The target is a SnoaL-like domain-containing protein from Actinomycetes.

Target sequence: MTQSNDTLFREFVEAFNTKDADRLAPYLHPDVVFHAYGDERVRGLDAVLDVWRGVFGTFAEIRFATVHQAVDGDVVIAEQVHGLGLPGRPVASVMNMAIYEIRDGRIAAWRDYTNPQYASTLVSG

Starting nanobody, numbered sequentially along the chain: QLQLVESGGGLVQAGGSMRLSCAASRNIEDFAVGWHRQAPGKQRELVAKIILDIPDYADSVKGRFTISRDNTKNTVYLQMNSLKVEDTAVYYCAAFSITTLRLYWGQGTQVTVSS

This is the structural model for those sequences.
């Protein structure tokens, strides 16, 4: 189970680099709850995919890379660098930490611990 | 939390011009803002977006449409020139916050281009 969750998460991260939100869907539980720092939870597969369609539509370049990954049973904790490039701008590296809870072989809870104001400042210049 | 209200749509002859406005209930300077359209029987498609004052356009409207914003009025505009019958659609304003990851839609405004 632990090794399966390791592989699941690595594949999920690679799906981001395709910039196609539909490629994320197989890794997400239908009842997934996404919680970005400081805001209301986004509930359900379609709503979470709409968030990522917004992200993919905003950035011309997206490069997600895992720095450290740890698995504690059905929990994956990851430190990542999110390379994000606005149209006509250089790619900026945004640090990310997140916690993922796996249920039925899919991500069912996703808590993101990035400072969105700081990340926005780095990307905008 | 954020309301978007489109205006400026209506009937226009082919070759004409029209400007759409999208008024936001609060400041959206930090939002990625765009115009989408949906023609009868077709999928909703992105027409234009503006992110940190960098515009981008669908190929079908490049050179004819211009997106802009006035942050003092919390308003985003779509200037549509050289209109074609194919531009007939309901036009929707959308705003995406990169700080909260929230997507907001307006109610839409009808644009009808007659031959």
């Amino acid at each position: 189970m632990t090794q399966s969750n390791d592989t699941l998460f690595r594949e999920f991260v690679e799906a981001f680099n395709t910039k196609d939100a539909d490629r994320l869907a197989p890794y997400l539980h239908p009842d997934v709850v996404f919680h970005a720092y400081g805001d209301e939870r986004v509930r359900g597969l379609d709503a979470v995919l709409d968030v990522w369609r917004g992200v993919f539509g905003t950035f011309a370049e997206i490069r997600f890379a895992t720095v450290h990954q740890a698995v504690d049973g059905d929990v994956v904790i990851a430190e990542q660098v999110h390379g994000l490039g606005l149209p006509g701008r250089p790619v900026a590296s945004v640090m990310n930490m997140a916690i993922y809870e796996i249920r039925d072989g899919r991500i069912a809870a996703w808590r993101d611990y990035t400072n969105p104001q700081y990340a926005s400042t780095l990307v905008s210049g | 939390q954020l309301q978007l209200v489109e205006s400026g749509g209506g009937l226009v002859q082919a070759g004409g011009s029209m400007r759409l406005s999208c008024a936001a209930s609060r400041n959206i300077e930090d939002f990625a803002v765009g115009w989408h359209r949906q023609a009868p029987g077709k999928q909703r498609e992105l027409v234009a977006k503006i992110i940190l004052d960098i515009p981008d356009y669908a190929d079908s409207v490049k050179g004819r449409f211009t997106i802009s914003r006035d942050n003092t009025k919390n308003t985003v505009y779509l200037q549509m020139n050289s209109l074609k019958v194919e531009d007939t659609a309901v036009y929707y304003c959308a705003a995406f916050s990169i700080t909260t990851l929230r997507l907001y839609w307006g109610q839409g405004t009808q644009v009808t281009v007659s031959s």

All structures and binding effects described here are computed predictions, not measurements.

## Trial 1: I98->N

The binder bearing I98->N in CDR3 is predicted to engage the target less tightly than the parent, meaning the best design so far, here the starting one. I98 only grazes the target's T58 and S120, and asparagine cannot be placed reliably. Such light contacts do not explain the loss, though a nonpolar side chain may matter here. I98 stays.

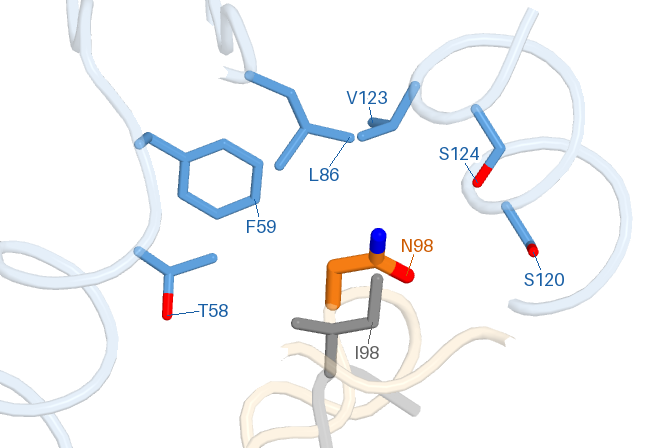
I98->N near target T58, S120 and V123, with the old side chain gray, the new one orange and target residues blue. In every panel, a dashed line is a polar contact in that particular model; the text goes by what most predictions agree on, which may be fewer bonds.

## Trial 2: R102->K

The short version for R102->K in CDR3: likely no change in predicted binding. Arginine forms salt bridges with target D39 and E40. Lysine's placement is uncertain, but it keeps a long side chain and a polar tip, which may suffice. The parent retains R102.

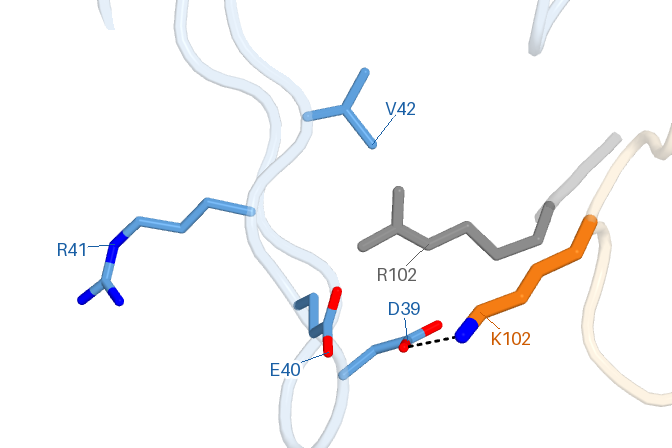
R102->K beside target D39, E40, R41 and V42.

## Trial 3: I51->S

One would expect the I51->S variant to bind more weakly than the parent. This CDR2 isoleucine rests against target T58 and P87. Serine's contacts are unresolved, but a small, polar side chain probably cannot reproduce that fit. The swap is dropped.

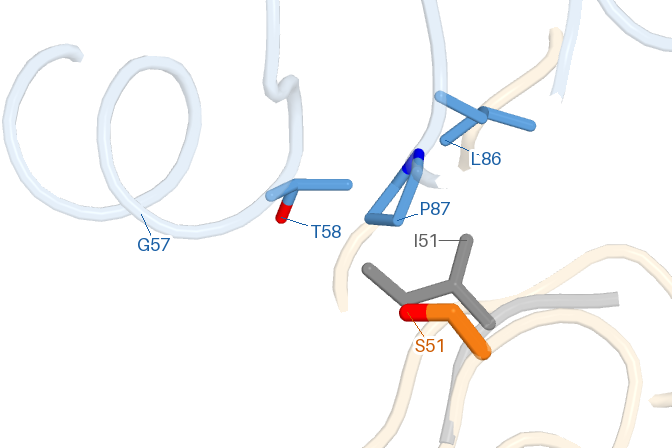
I51->S with target T58, L86 and P87.

## Trial 4: I51->Q

The I51->Q variant is predicted to bind worse than the parent. Glutamine has no dependable modelled position, but it is larger than serine, so bulk alone seems unable to replace isoleucine's contact with target T58 and P87. I51 remains.

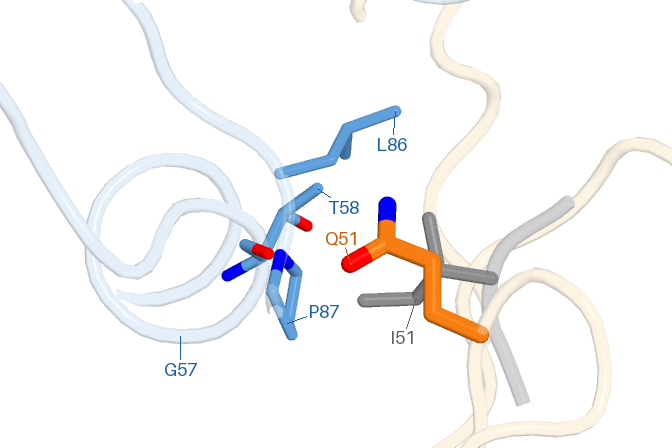
I51->Q near target T58, L86 and P87.

## Trial 5: F96->R

With F96->R in CDR3, the modelled binder engages the target less tightly than the parent does. The phenyl ring lies against target G54 and V55, where glycine leaves the helix backbone exposed. Arginine's position is unclear, but a flexible, charged chain plausibly suits this patch less than a flat, nonpolar ring. F96 is kept.

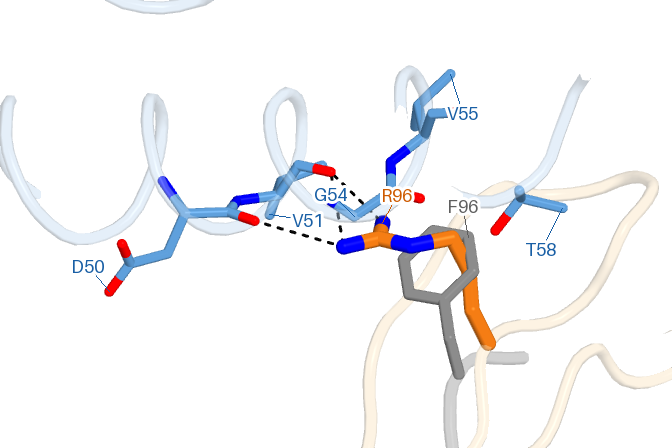
F96->R alongside target V51, G54 and V55.

## Trial 6: K49->L

The short prediction for K49->L in CDR2: likely worse binding. Lysine donates a hydrogen bond to the backbone of target G57. Leucine is not placed with confidence, but its side chain cannot make that bond in any orientation, which may account for the loss. The parent keeps K49.

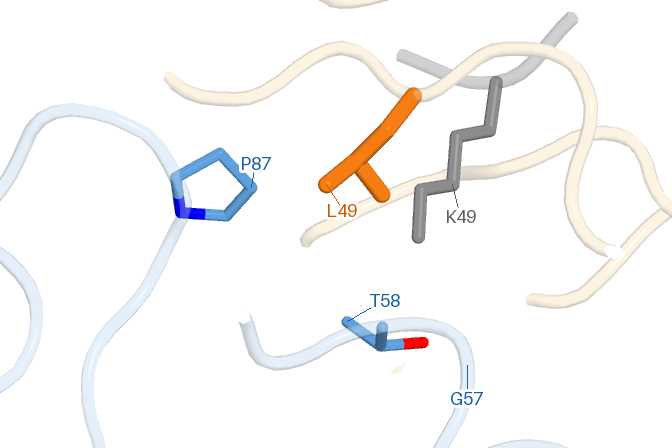
K49->L near target G57, T58 and P87.

## Trial 7: F96->P

Compared with the parent, the F96->P variant is expected to bind more weakly. It gives up the aromatic ring covering target G54 and V55, as the arginine variant does. Its structure is uncertain, and proline may also distort the base of CDR3. The swap is set aside.

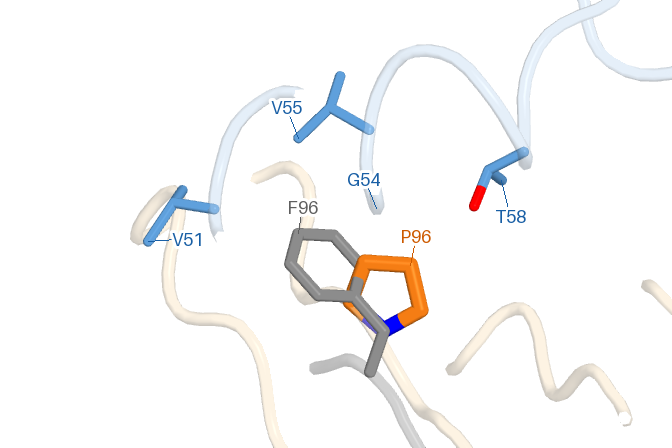
F96->P with target V51, G54, V55 and T58.

## Trial 8: I54->V

The I54->V variant is predicted to bind about as well as the parent. The binder's I54, in CDR2, touches target P87. Valine's contacts are unknown, but it is similarly branched and nonpolar, so the extra carbon appears dispensable. The parent is unchanged.

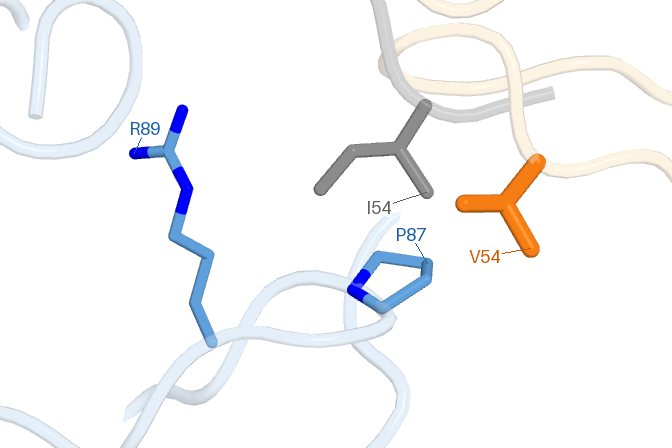
I54->V beside target P87 and R89.

## Trial 9: I98->Q

The binder bearing I98->Q is computed to hold the target less tightly than the parent does. Isoleucine's faint contacts with target T58 and S120 again explain little, and glutamine has no reliable placement. Losses with two amides of different lengths suggest a preference for nonpolar character. I98 is retained.

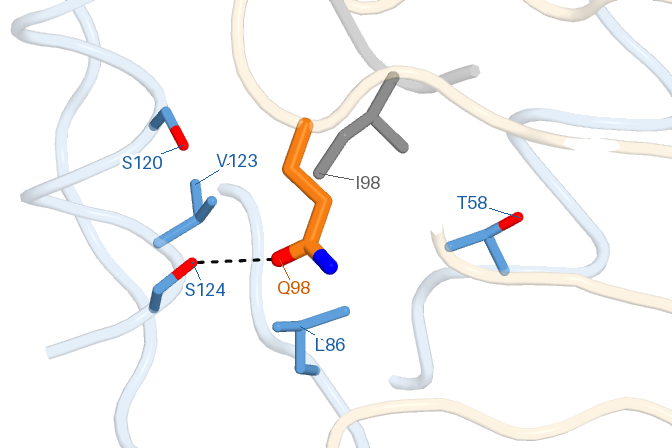
I98->Q among target T58, L86, S120 and V123.

## Trial 10: T99->E

In brief, for T99->E in CDR3: likely no change in computed binding. Threonine sits against target S120, while glutamate's position is unsettled. Tolerance of a longer, charged side chain suggests that this contact is undemanding. The swap is not carried forward.

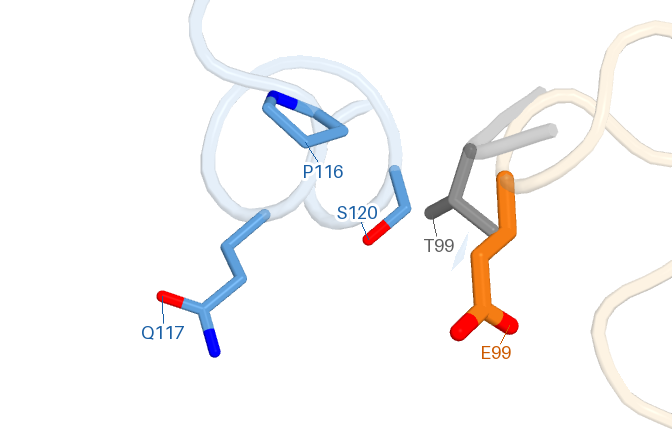
T99->E near target P116, Q117 and S120.

## Trial 11: K49->Q

One would expect K49->Q to weaken binding relative to the parent. Glutamine can donate hydrogen bonds, but whether it reaches the backbone of target G57 is unresolved. Taken with leucine, it suggests that lysine's reach or charge matters. K49 stays.

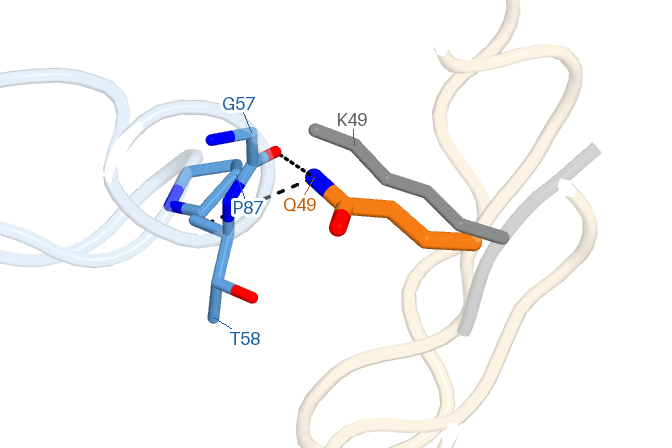
K49->Q with target G57, T58 and P87.

## Trial 12: L101->E

The L101->E variant is predicted to bind worse than the parent. This CDR3 leucine makes a nonpolar contact with target F34. Glutamate cannot be positioned with certainty, but it probably pays a cost for shedding water beside that ring. L101 is kept.

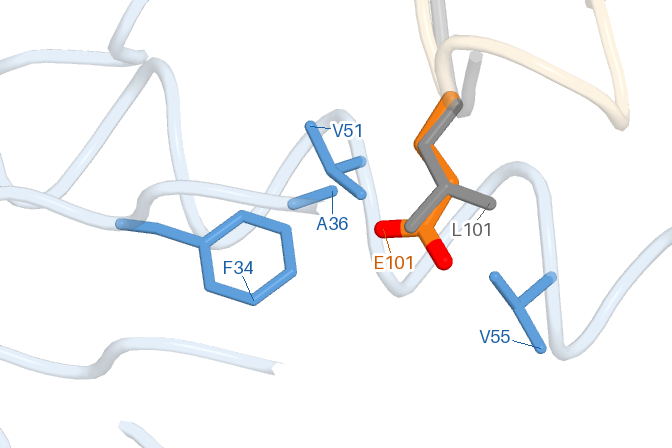
L101->E, overlaid on the parent's pose, with target F34, A36, V51 and V55.

## Trial 13: R102->Y

The binder bearing R102->Y is modelled to engage the target about as tightly as the parent does. The salt bridges to target D39 and E40 disappear, while tyrosine hydrogen-bonds to E40 and leans against E40 and V42. The new contacts may offset the old, so positive charge seems optional. R102 remains.

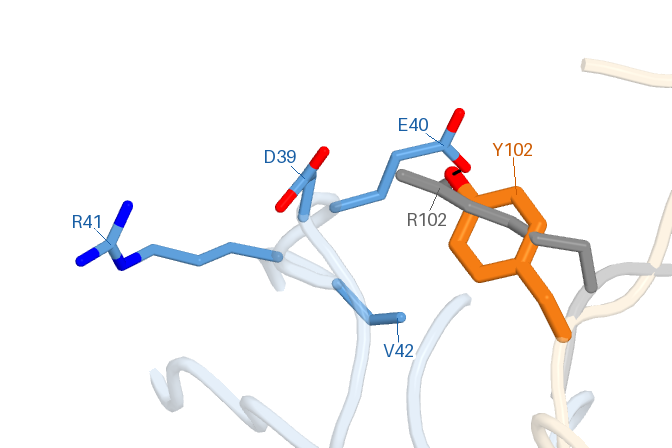
R102->Y alongside target D39, E40 and V42.

## Trial 14: T99->S

The short version for T99->S: predicted binding likely matches the parent's. It is unclear whether serine preserves the contact with target S120, but threonine's methyl group appears to add little, in keeping with the tolerance for glutamate. The parent keeps T99.

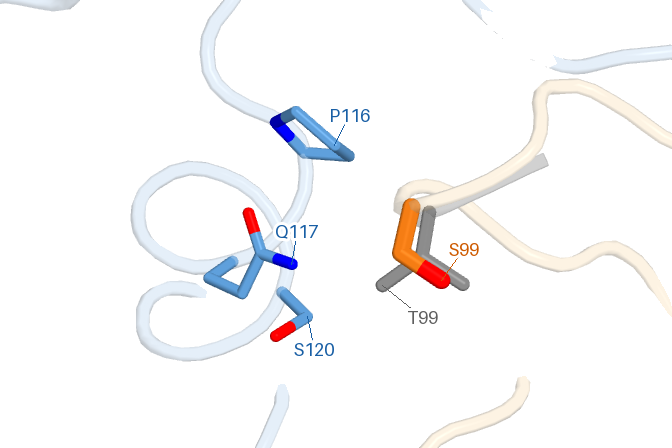
T99->S beside target P116, Q117 and S120.

## Trial 15: I51->L

One would expect the I51->L variant to bind more weakly than the parent. Leucine matches isoleucine in size and nonpolar character but branches farther from the backbone. Although its contacts are undetermined, all three swaps here suggest that the fit against target T58 and P87 depends on isoleucine's shape. I51 stays.

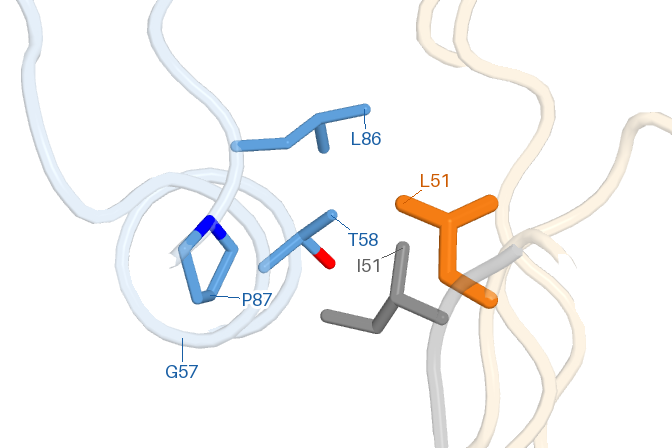
I51->L near target G57, T58, L86 and P87.

## Trial 16: A32->M

The A32->M variant is predicted to bind far better than the parent. Alanine, in CDR1, reaches only target T58, whereas methionine extends across G54, G57 and T58. The binder's I98 also gains a contact with target V55. The long, flexible side chain probably fills space over the two helix glycines and may help settle CDR3. This variant becomes the parent.

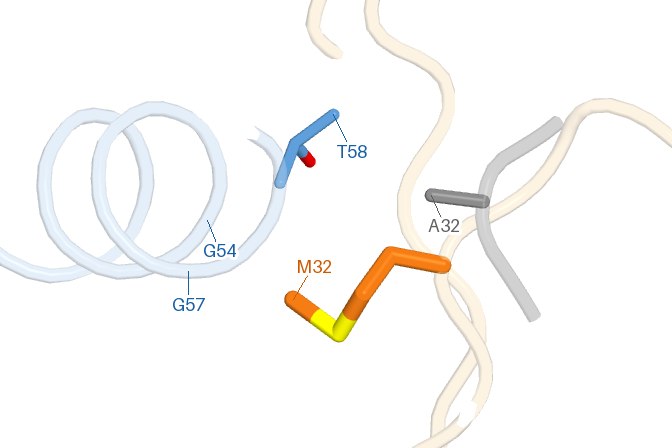
A32->M with target G54, G57 and T58.

## Trial 17: L103->W

The binder bearing L103->W in CDR3 is predicted to engage the target more tightly than its M32 parent does. Leucine only brushes target D50, while tryptophan hydrogen-bonds to that residue's backbone and lies against target G54. The gain plausibly comes from the indole offering both an NH donor and a broad, flat face to the helix. The swap is carried forward.

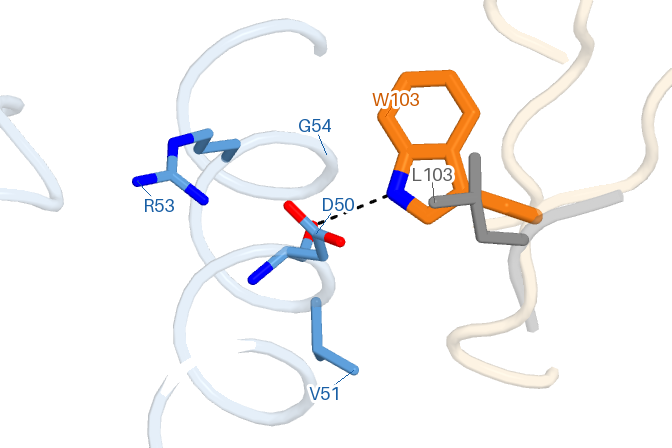
L103->W beside target D50, V51, R53 and G54.

## The resulting design

The best design overall combines A32->M and L103->W. It is predicted to bind far better than the starting nanobody, and its interface is modelled with confidence.

Final sequence: QLQLVESGGGLVQAGGSMRLSCAASRNIEDFMVGWHRQAPGKQRELVAKIILDIPDYADSVKGRFTISRDNTKNTVYLQMNSLKVEDTAVYYCAAFSITTLRWYWGQGTQVTVSS

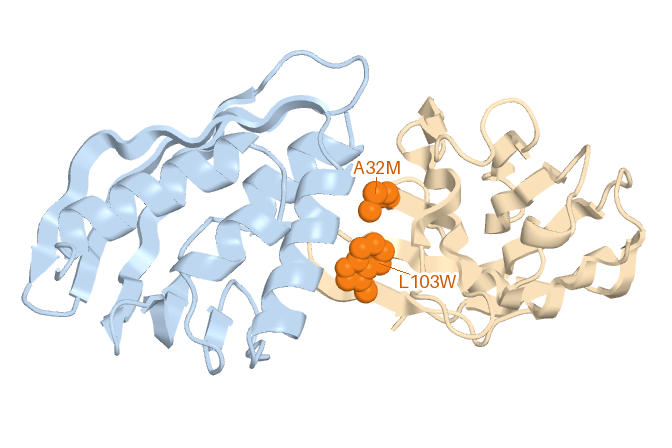
The whole final complex, with the target pale blue, the binder pale orange and the side chains from A32->M and L103->W as orange spheres.

## What this target wants

The predictions favor close, largely nonpolar coverage of the target helix from D50 to T58. Binder M32, F96 and W103 converge on target G54, and both improvements put a larger side chain where the original made limited contact. The preferred residues are a long, nonpolar one at 32 and aromatic ones at 96 and 103. Hydrogen bonds from binder K49 and W103 to the backbone of target G57 and D50, respectively, complement that packing.

Around this core, the models favor keeping binder I51 against target T58, L86 and P87, and binder L101 against target F34, Y37 and V51. In the final complex, binder I98 meets target V55, F59 and V123, a nonpolar setting that may explain why amides fare poorly there.

Binder positions 54, 99 and 102 tolerate the swaps tried, with no predicted gain. Binder D30 contacts target V123, and binder L52 contacts target L86 and R89, but neither position has been varied.

The predictions argue against polar or charged replacements at binder positions 51, 96, 98 and 101, proline at 96, and leucine or glutamine at 49. At 51, even the seemingly conservative leucine is expected to weaken binding.